# Designing a minibinder for a Streptomyces CATRA-associated protein

Our target is a CATRA-Associated Small Protein domain-containing protein from Streptomyces, or possibly one domain of it. The site is a helical surface rich in arginine, with some leucine, valine and glutamate.

Here is the target: MSSLDSGKRVVRVLDRALTWEGTREDWKLVDDRLEQLSSAVSEGEPRSVLRAVVVLERALGQRAPVPITDGRPRPQGIPEPTRETVHRIWHLTGEPEPDTSAGASDGHQ

And here is our starting binder, 83 residues long: SERERELREKLRELEERYFKIVREIKRKAEEGASPEEYEELEDEAIDLLVEMVLVFMEMVKNGMITEEEQYDYRFFLYRILNQ

Co-folded model of the target and the binder:
């Protein structure tokens, strides 16, 4: 992966995951893709990082090939363990996290 | 240039192969095929997406893609994900 965009592409897809909604099954897939991304970032191999990013982007944007019946499954926001994984990967990239204190403080009132 | 033409043709070929695989995956899913039957196809689709991004990045580095196209990274993914 090009050094110009590697960390920024990773954090962009992580930011999408933080605000994404999906079924429990969707989140299981996202968790698997996040583990692959974590491994790729830790190894620092650019192509592996790019592949893991693409795979995660697809999971977050994919139209489900298996229809979700309207009777039971409902989308939910990011589970707490998944959020912890996202922040861990974000930290590994060395990219700044979105400022939660400055912007969030004003937005919480 | 000849390199730009080659890269654009490669991108087109990758896109065509990707669409073929996605259609096959949809067909198998509609027929009730087990996930194992299209797992390999999904892996191939992922590899094609990776190759398309790599070609796109090379074209950006060589000034073959406008800043607008580069900034709209979603353009590339949007066309692929909305199949």
């Amino acid at each position: 992966m090009s050094s110009l965009d590697s960390g920024k592409r990773v954090v962009r897809v992580l930011d999408r995951a933080l605000t994404w909604e999906g079924t429990r099954e969707d989140w299981k897939l996202v968790d698997d893709r996040l583990e692959q991304l974590s491994s790729a970032v830790s190894e620092g191999e650019p192509r592996s990082v790019l592949r893991a990013v693409v795979v995660l982007e697809r999971a977050l944007g994919q139209r489900a090939p298996v229809p979700i019946t309207d009777g039971r499954p409902r989308p939910q926001g990011i589970p707490e363990p998944t959020r912890e994984t996202v922040h861990r990967i974000w930290h590994l990239t060395g990219e700044p996290e979105p400022d939660t204190s400055a912007g969030a403080s004003d937005g919480h009132q | 240039s000849e390199r730009e033409r080659e890269l654009r043709e490669k991108l087109r070929e990758l896109e065509e192969r990707y669409f073929k695989i996605v259609r096959e995956i949809k067909r198998k899913a509609e027929e009730g095929a087990s996930p194992e039957e299209y797992e390999e196809l999904e892996d191939e689709a992922i590899d094609l997406l990776v190759e398309m991004v790599l070609v796109f990045m090379e074209m950006v580095k060589n000034g073959m893609i406008t800043e607008e196209e580069q900034y709209d990274y979603r353009f590339f993914l949007y066309r692929i994900l909305n199949q």

The binder's second helix covers the target's Leu50, Val54 and Val55 and forms salt bridges with its Arg47 and Arg51, while the third helix reaches its Arg58. Each step mutates the working design, meaning the best so far. Nothing here is measured: structures and outcomes alike are computed predictions.

## Tyr38Phe + Asp47His + Leu49Ala

This variant is predicted to bind more weakly than the working design, and it has no reliable pose. Binder Tyr38 had no lasting contact, but histidine removes the negative charge paired with target Arg51, and alanine shortens the side chain resting on target Val54 and Arg58. Either loss could matter.

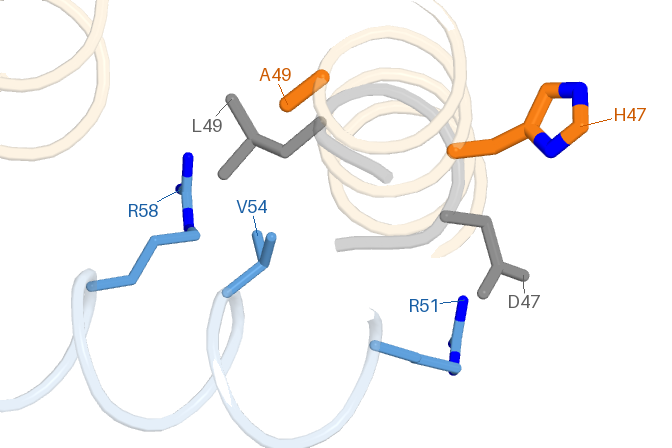
Leu49Ala and Asp47His beside target Arg51, Val54 and Arg58, with old side chains gray, new ones orange and target residues blue. Here and below, any dashes link polar atoms that lie close in one sampled model; the discussion ignores those that don't recur across predictions.

## Ile46Trp + Met57Lys + Leu77Arg

For predicted binding, this trio is detrimental, leaving the placement uncertain. Binder Ile46 lay against target Arg51, Val55 and Arg58, Met57 against target Arg9, and Leu77 just grazed target Glu57. Tryptophan may be too large, and lysine may repel Arg9.

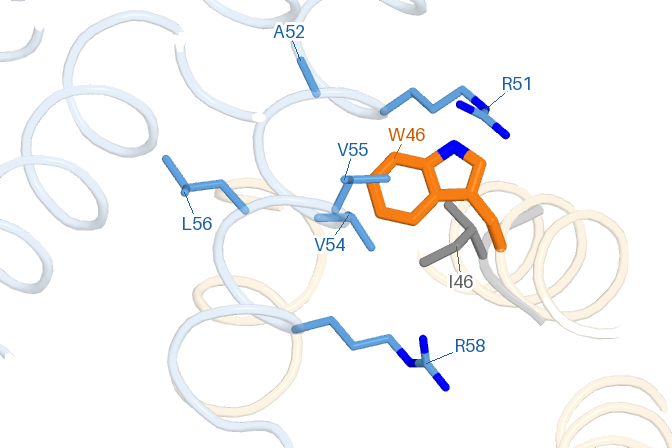
Ile46Trp, overlaid on the earlier pose, near target Arg51, Val55 and Arg58.

## Asp43Arg + Val50Ile + Tyr73Ile

These changes seem to hurt modelled binding, and no dependable pose emerges. Binder Val50 sat against target Leu50 and Arg51. Asp43 only brushed that arginine, as Tyr73 did target Arg9 and Glu57. Putting a positive charge near Arg51 is one suspect among three mutations.

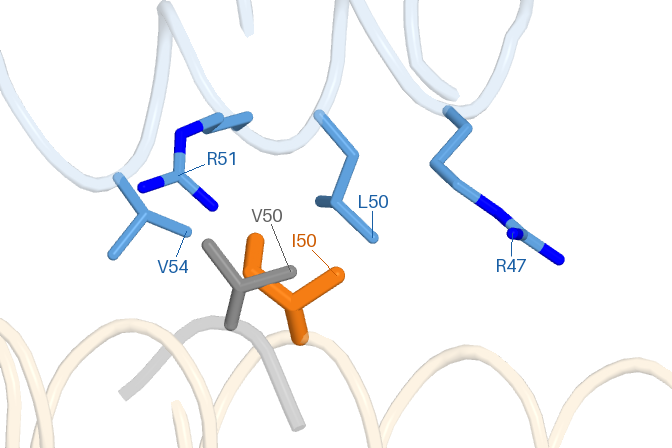
Val50Ile among target Arg47, Leu50, Arg51 and Val54.

## Asn82Arg

The predicted affinity with Asn82Arg roughly equals that of the working design. The asparagine had no persistent partner, and the arginine merely skims target Gly61, apparently adding little. We keep asparagine.

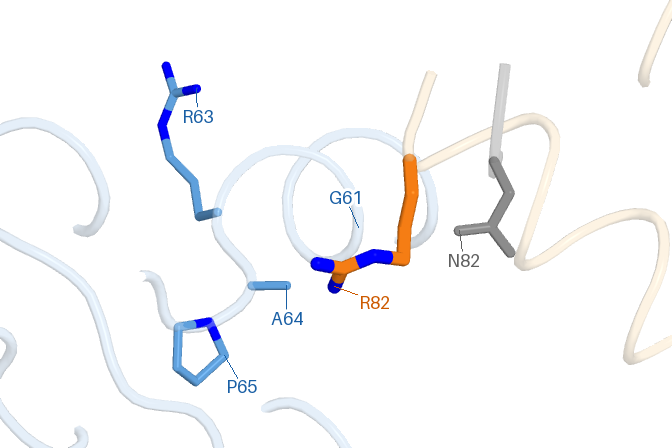
Asn82Arg near target Gly61, Arg63, Ala64 and Pro65.

## Leu54His

Consider Leu54His, which tends to worsen predicted binding and leaves the pose unresolved. Binder Leu54 made a hydrophobic contact with target Leu50. Since this mutation comes alone, we can infer that a polar ring is a poor substitute there.

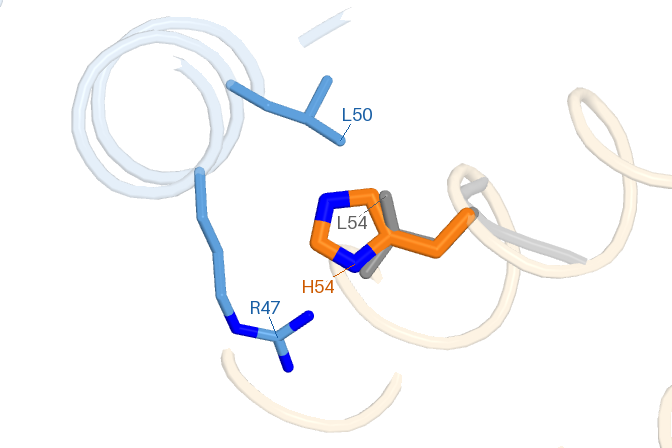
Leu54His, overlaid on the earlier pose, beside target Arg47 and Leu50.

## Leu77Ile

Set against the working design, the Leu77Ile variant is predicted to be about an equivalent binder. It trades a glancing touch on target Glu57 for one on target Arg9. The pose shifts, bringing binder Leu54, Met57 and Leu81 against target Arg47, Leu4 and Glu57 respectively, but without a net gain. Leucine stays.

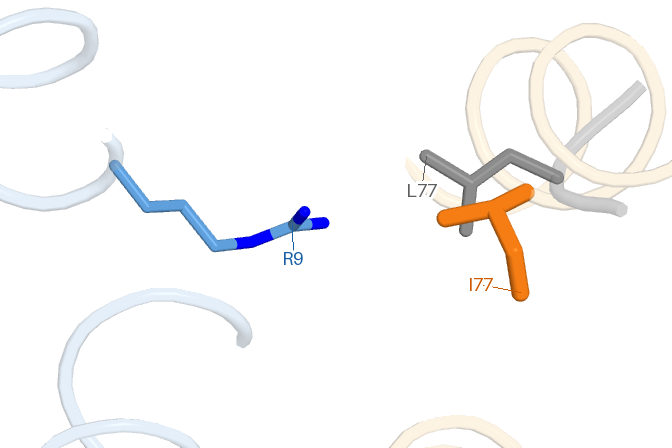
Leu77Ile near target Arg9, with the old binder superimposed on the new pose.

## Tyr38Leu + Asp47Ala + Leu54Asp

For computed binding, this combination is harmful, and the binder cannot be placed with confidence. Binder Tyr38 was not a regular contact. Alanine, however, cannot keep the salt bridge to target Arg51, and aspartate puts a charge where leucine met target Leu50.

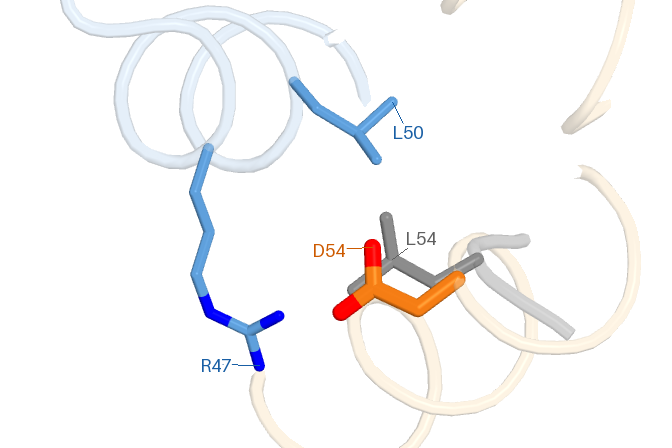
Leu54Asp, overlaid on the earlier pose, beside target Arg47 and Leu50.

## Asp43Gln + Val50Met + Lys61Asn

These mutations seem to hurt predicted binding, again without a trustworthy pose. Binder Lys61 had no stable contact, and Asp43 only grazed target Arg51. Methionine may crowd the space valine filled against target Leu50 and Arg51, although losing the acid could also matter.

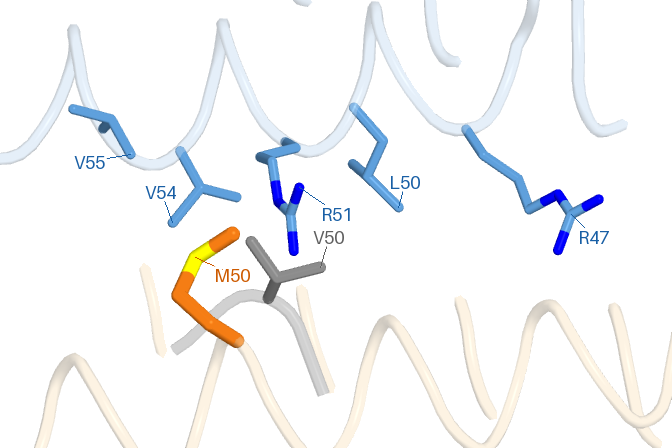
Val50Met among target Arg47, Leu50, Arg51, Val54 and Val55.

## Tyr38Arg + Leu49Phe + Glu51Lys

The expected affinity here trails the working design's, and the pose is uncertain. Binder Tyr38 had no steady partner, while Leu49 touched target Val54 and Arg58. The clearest chemical objection is to lysine, which reverses the charge that paired with target Arg47.

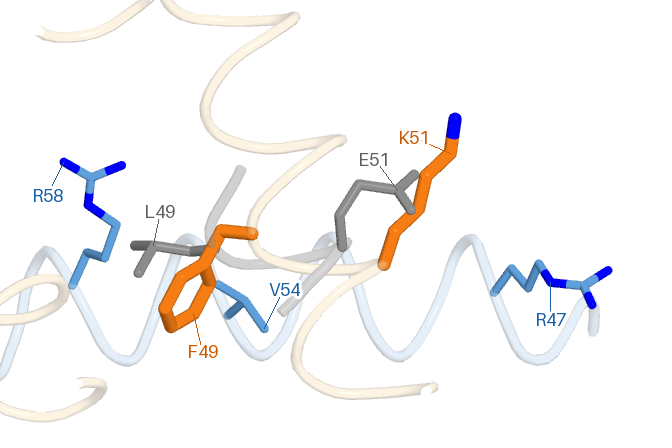
Leu49Phe and Glu51Lys near target Arg47, Val54 and Arg58.

## Ile46Tyr

Now consider Ile46Tyr, which tends to weaken modelled binding and yields no convincing pose. Isoleucine nestled among target Arg51, Val55 and Arg58. Together with the earlier tryptophan, this suggests that the spot has little room for an aromatic ring.

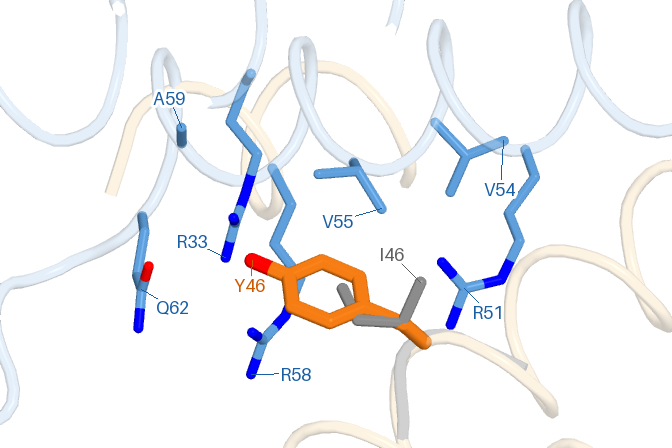
Ile46Tyr, overlaid on the earlier pose, near target Arg51, Val54, Val55 and Arg58.

## Val53Ile + Met57Glu

This variant is predicted to be a far stronger binder and becomes the working design. Binder Ile53 keeps valine's contact with target Leu50. Binder Glu57 gives up methionine's contact with target Arg9 and finds no lasting partner, while binder Leu81 now meets the target's own Glu57. Extra hydrophobic surface and more negative charge could both suit this site, but the contacts do not explain so large a gain.

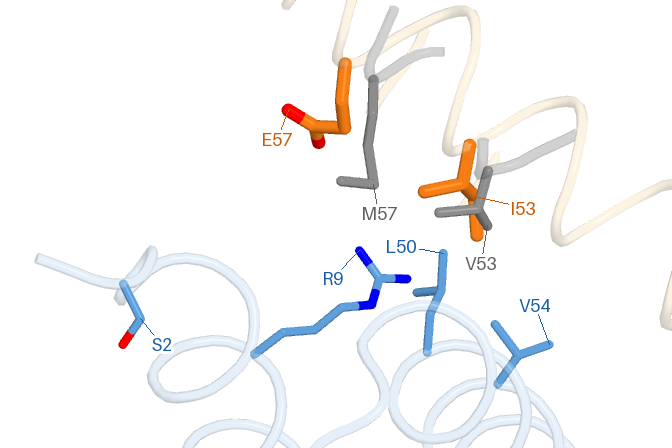
Val53Ile and Met57Glu near target Ser2, Arg9, Leu50 and Val54.

## Leu49Phe

For predicted binding, Leu49Phe is beneficial, and we carry it forward. The ring rests on target Val54 as leucine did, perhaps covering it more fully. Binder Asp43 gains a backbone hydrogen bond with target Arg51 and Leu81 reaches target Val54, while Asn82 loses a hydrogen bond to target Arg16. Notice that this mutation appeared earlier in a weaker trio: a group's result need not describe each member.

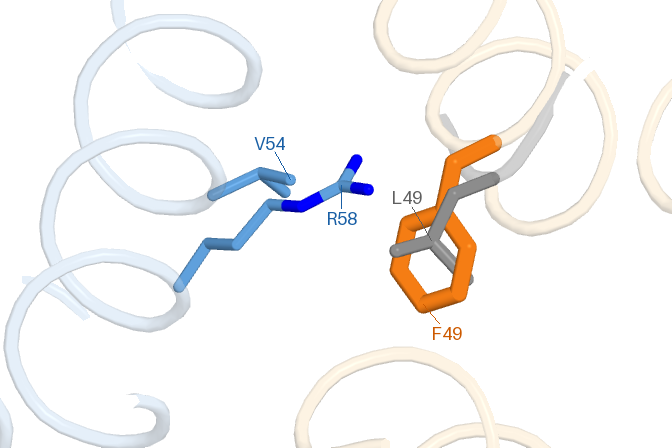
Leu49Phe beside target Val54 and Arg58.

## Ile46Val + Phe49Ile + Arg74Gln

These changes seem to help computed binding, and all three join the working design. Binder Val46 keeps target Arg51 and Val55 but lets go of Val54 and Arg58. Ile49 still covers target Val54, though Leu81 leaves it. Gln74 hydrogen-bonds to target Glu57, whereas the old arginine had no regular partner.

Elsewhere, binder Glu57 escapes the like charge of target Asp5 and forms a salt bridge with target Arg9. Binder Tyr71 and Phe75 settle against target Arg12 and Arg16 respectively. Closer engagement of the third helix may explain the gain, but no single mutation can claim it.

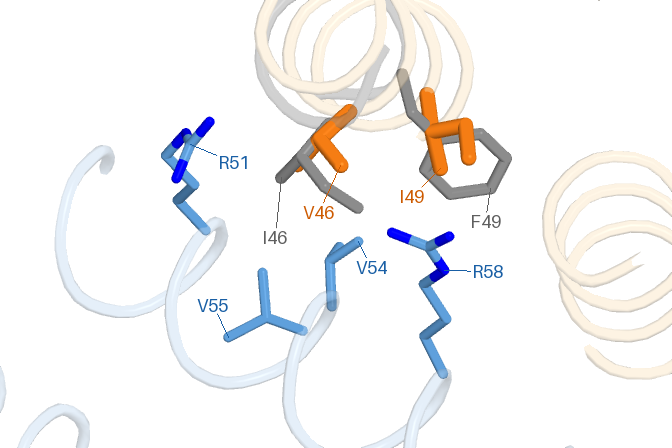
Ile46Val and Phe49Ile near target Arg51, Val54, Val55 and Arg58.

## Met59Leu

The predicted affinity with Met59Leu falls below the working design's. Neither side chain holds a target contact, yet the pose shifts. Binder Asn82 regains its hydrogen bond to target Arg16, while the new contacts from Tyr71, Gln74 and Phe75 disappear. The effect may travel through the binder's own packing.

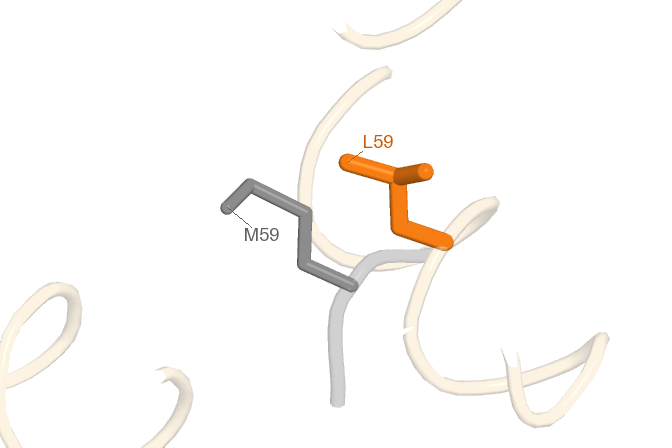
Met59Leu, with no target residue near enough to draw.

## Glu51Asp + Tyr78Ser

Take this pair, which tends to worsen predicted binding. Binder Asp51 preserves the salt bridge to target Arg47. Serine, though, loses tyrosine's packing on target Val54, Glu57 and Arg58 and its hydrogen bond to that glutamate, making it the likelier cause.

In the shifted pose, binder Asp47 also pairs with target Arg47 and Leu81 meets target Glu57. But binder Glu57 returns near target Asp5, and the same three third-helix contacts vanish.

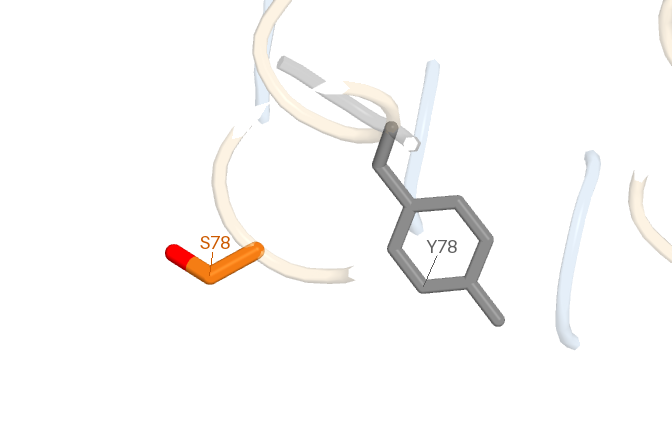
Tyr78Ser, with the old binder superimposed on the new pose and no target residue near enough to draw.

## Phe19Glu + Glu42Asp + Leu54Glu

Against the working design, this variant is a weaker binder in the prediction. Binder Glu54 still touches target Leu50 and adds a salt bridge to target Arg47, and Asp42 retains the bridge to target Arg58. Position 19 makes no steady contact either way, though a charge there might disturb the fold. The pose moves, and despite fresh packing from binder Val46, Ile53 and Leu81, those third-helix contacts go again. An added salt bridge does not guarantee a gain.

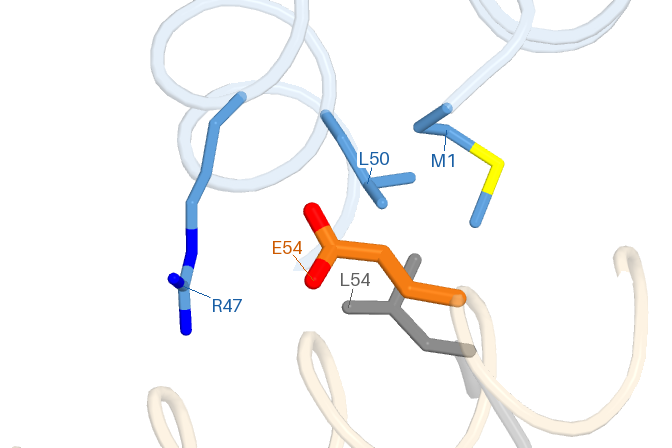
Leu54Glu beside target Met1, Arg47 and Leu50.

## Glu57Lys + Tyr71Phe + Leu81Phe

For predicted binding, this set is severely detrimental. Binder Lys57 abandons the salt bridge with target Arg9 and only brushes target Asp5, while Phe71 loses tyrosine's contact with target Arg12. Phe81 spreads from target Arg58 onto Val54 and Glu57, and binder Tyr18 gains a hydrogen bond to that arginine. Yet the shifted pose costs Gln74 its bond to target Glu57, and Phe75 its packing on that residue and target Arg16. Charge reversal is a plausible contributor, though untested alone.

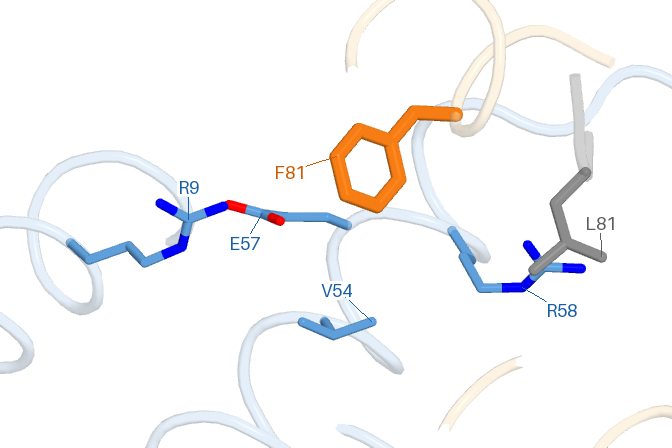
Leu81Phe near target Arg9, Val54, Glu57 and Arg58, with the old binder superimposed on the new pose.

## What this target wants

The best design carries Ile46Val + Leu49Ile + Val53Ile + Met57Glu + Arg74Gln. It is predicted to bind far better than the start, with a confidently modelled interface.

Here is its sequence: SERERELREKLRELEERYFKIVREIKRKAEEGASPEEYEELEDEAVDLIVEMILVFEEMVKNGMITEEEQYDYQFFLYRILNQ

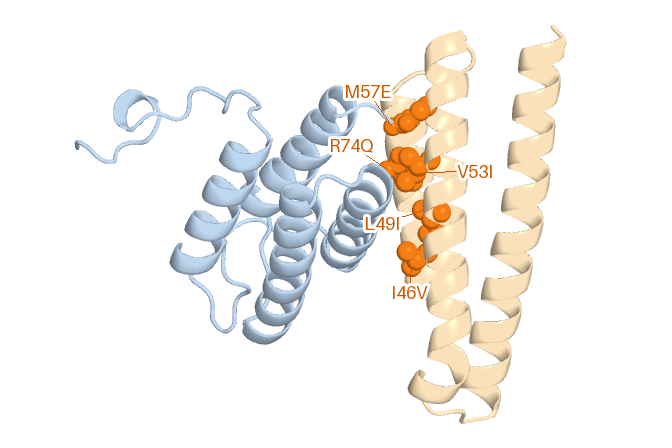
The final complex, with the target pale blue, the binder pale orange and side chains that differ from the start as orange spheres.

The predictions favor a hydrophobic strip on the second helix, where binder Val46, Ile49, Val50, Ile53 and Leu54 cover target Leu50, Val54 and Val55. Position 46 seems to need a compact side chain, while 49 also accepts phenylalanine. Around the strip they favor acids: binder Glu42 for target Arg58, Asp43 and Asp47 for Arg51, Glu51 for Arg47, and Glu57 for Arg9.

On the third helix, they favor aromatics at 71, 75 and 78, lying against target Arg12, Arg16 and Arg58 respectively, with Leu81 also on Arg58. Hydrogen bonds run from binder Gln74 and Tyr78 to target Glu57, and from Asn82 to target Arg58.

The predictions argue against aromatics at binder position 46, polar residues at 54, and leucine for Met59. Less firmly, because those mutations came in groups, they discourage shrinking Tyr78, removing the acids, or facing the target's arginines with positive charges.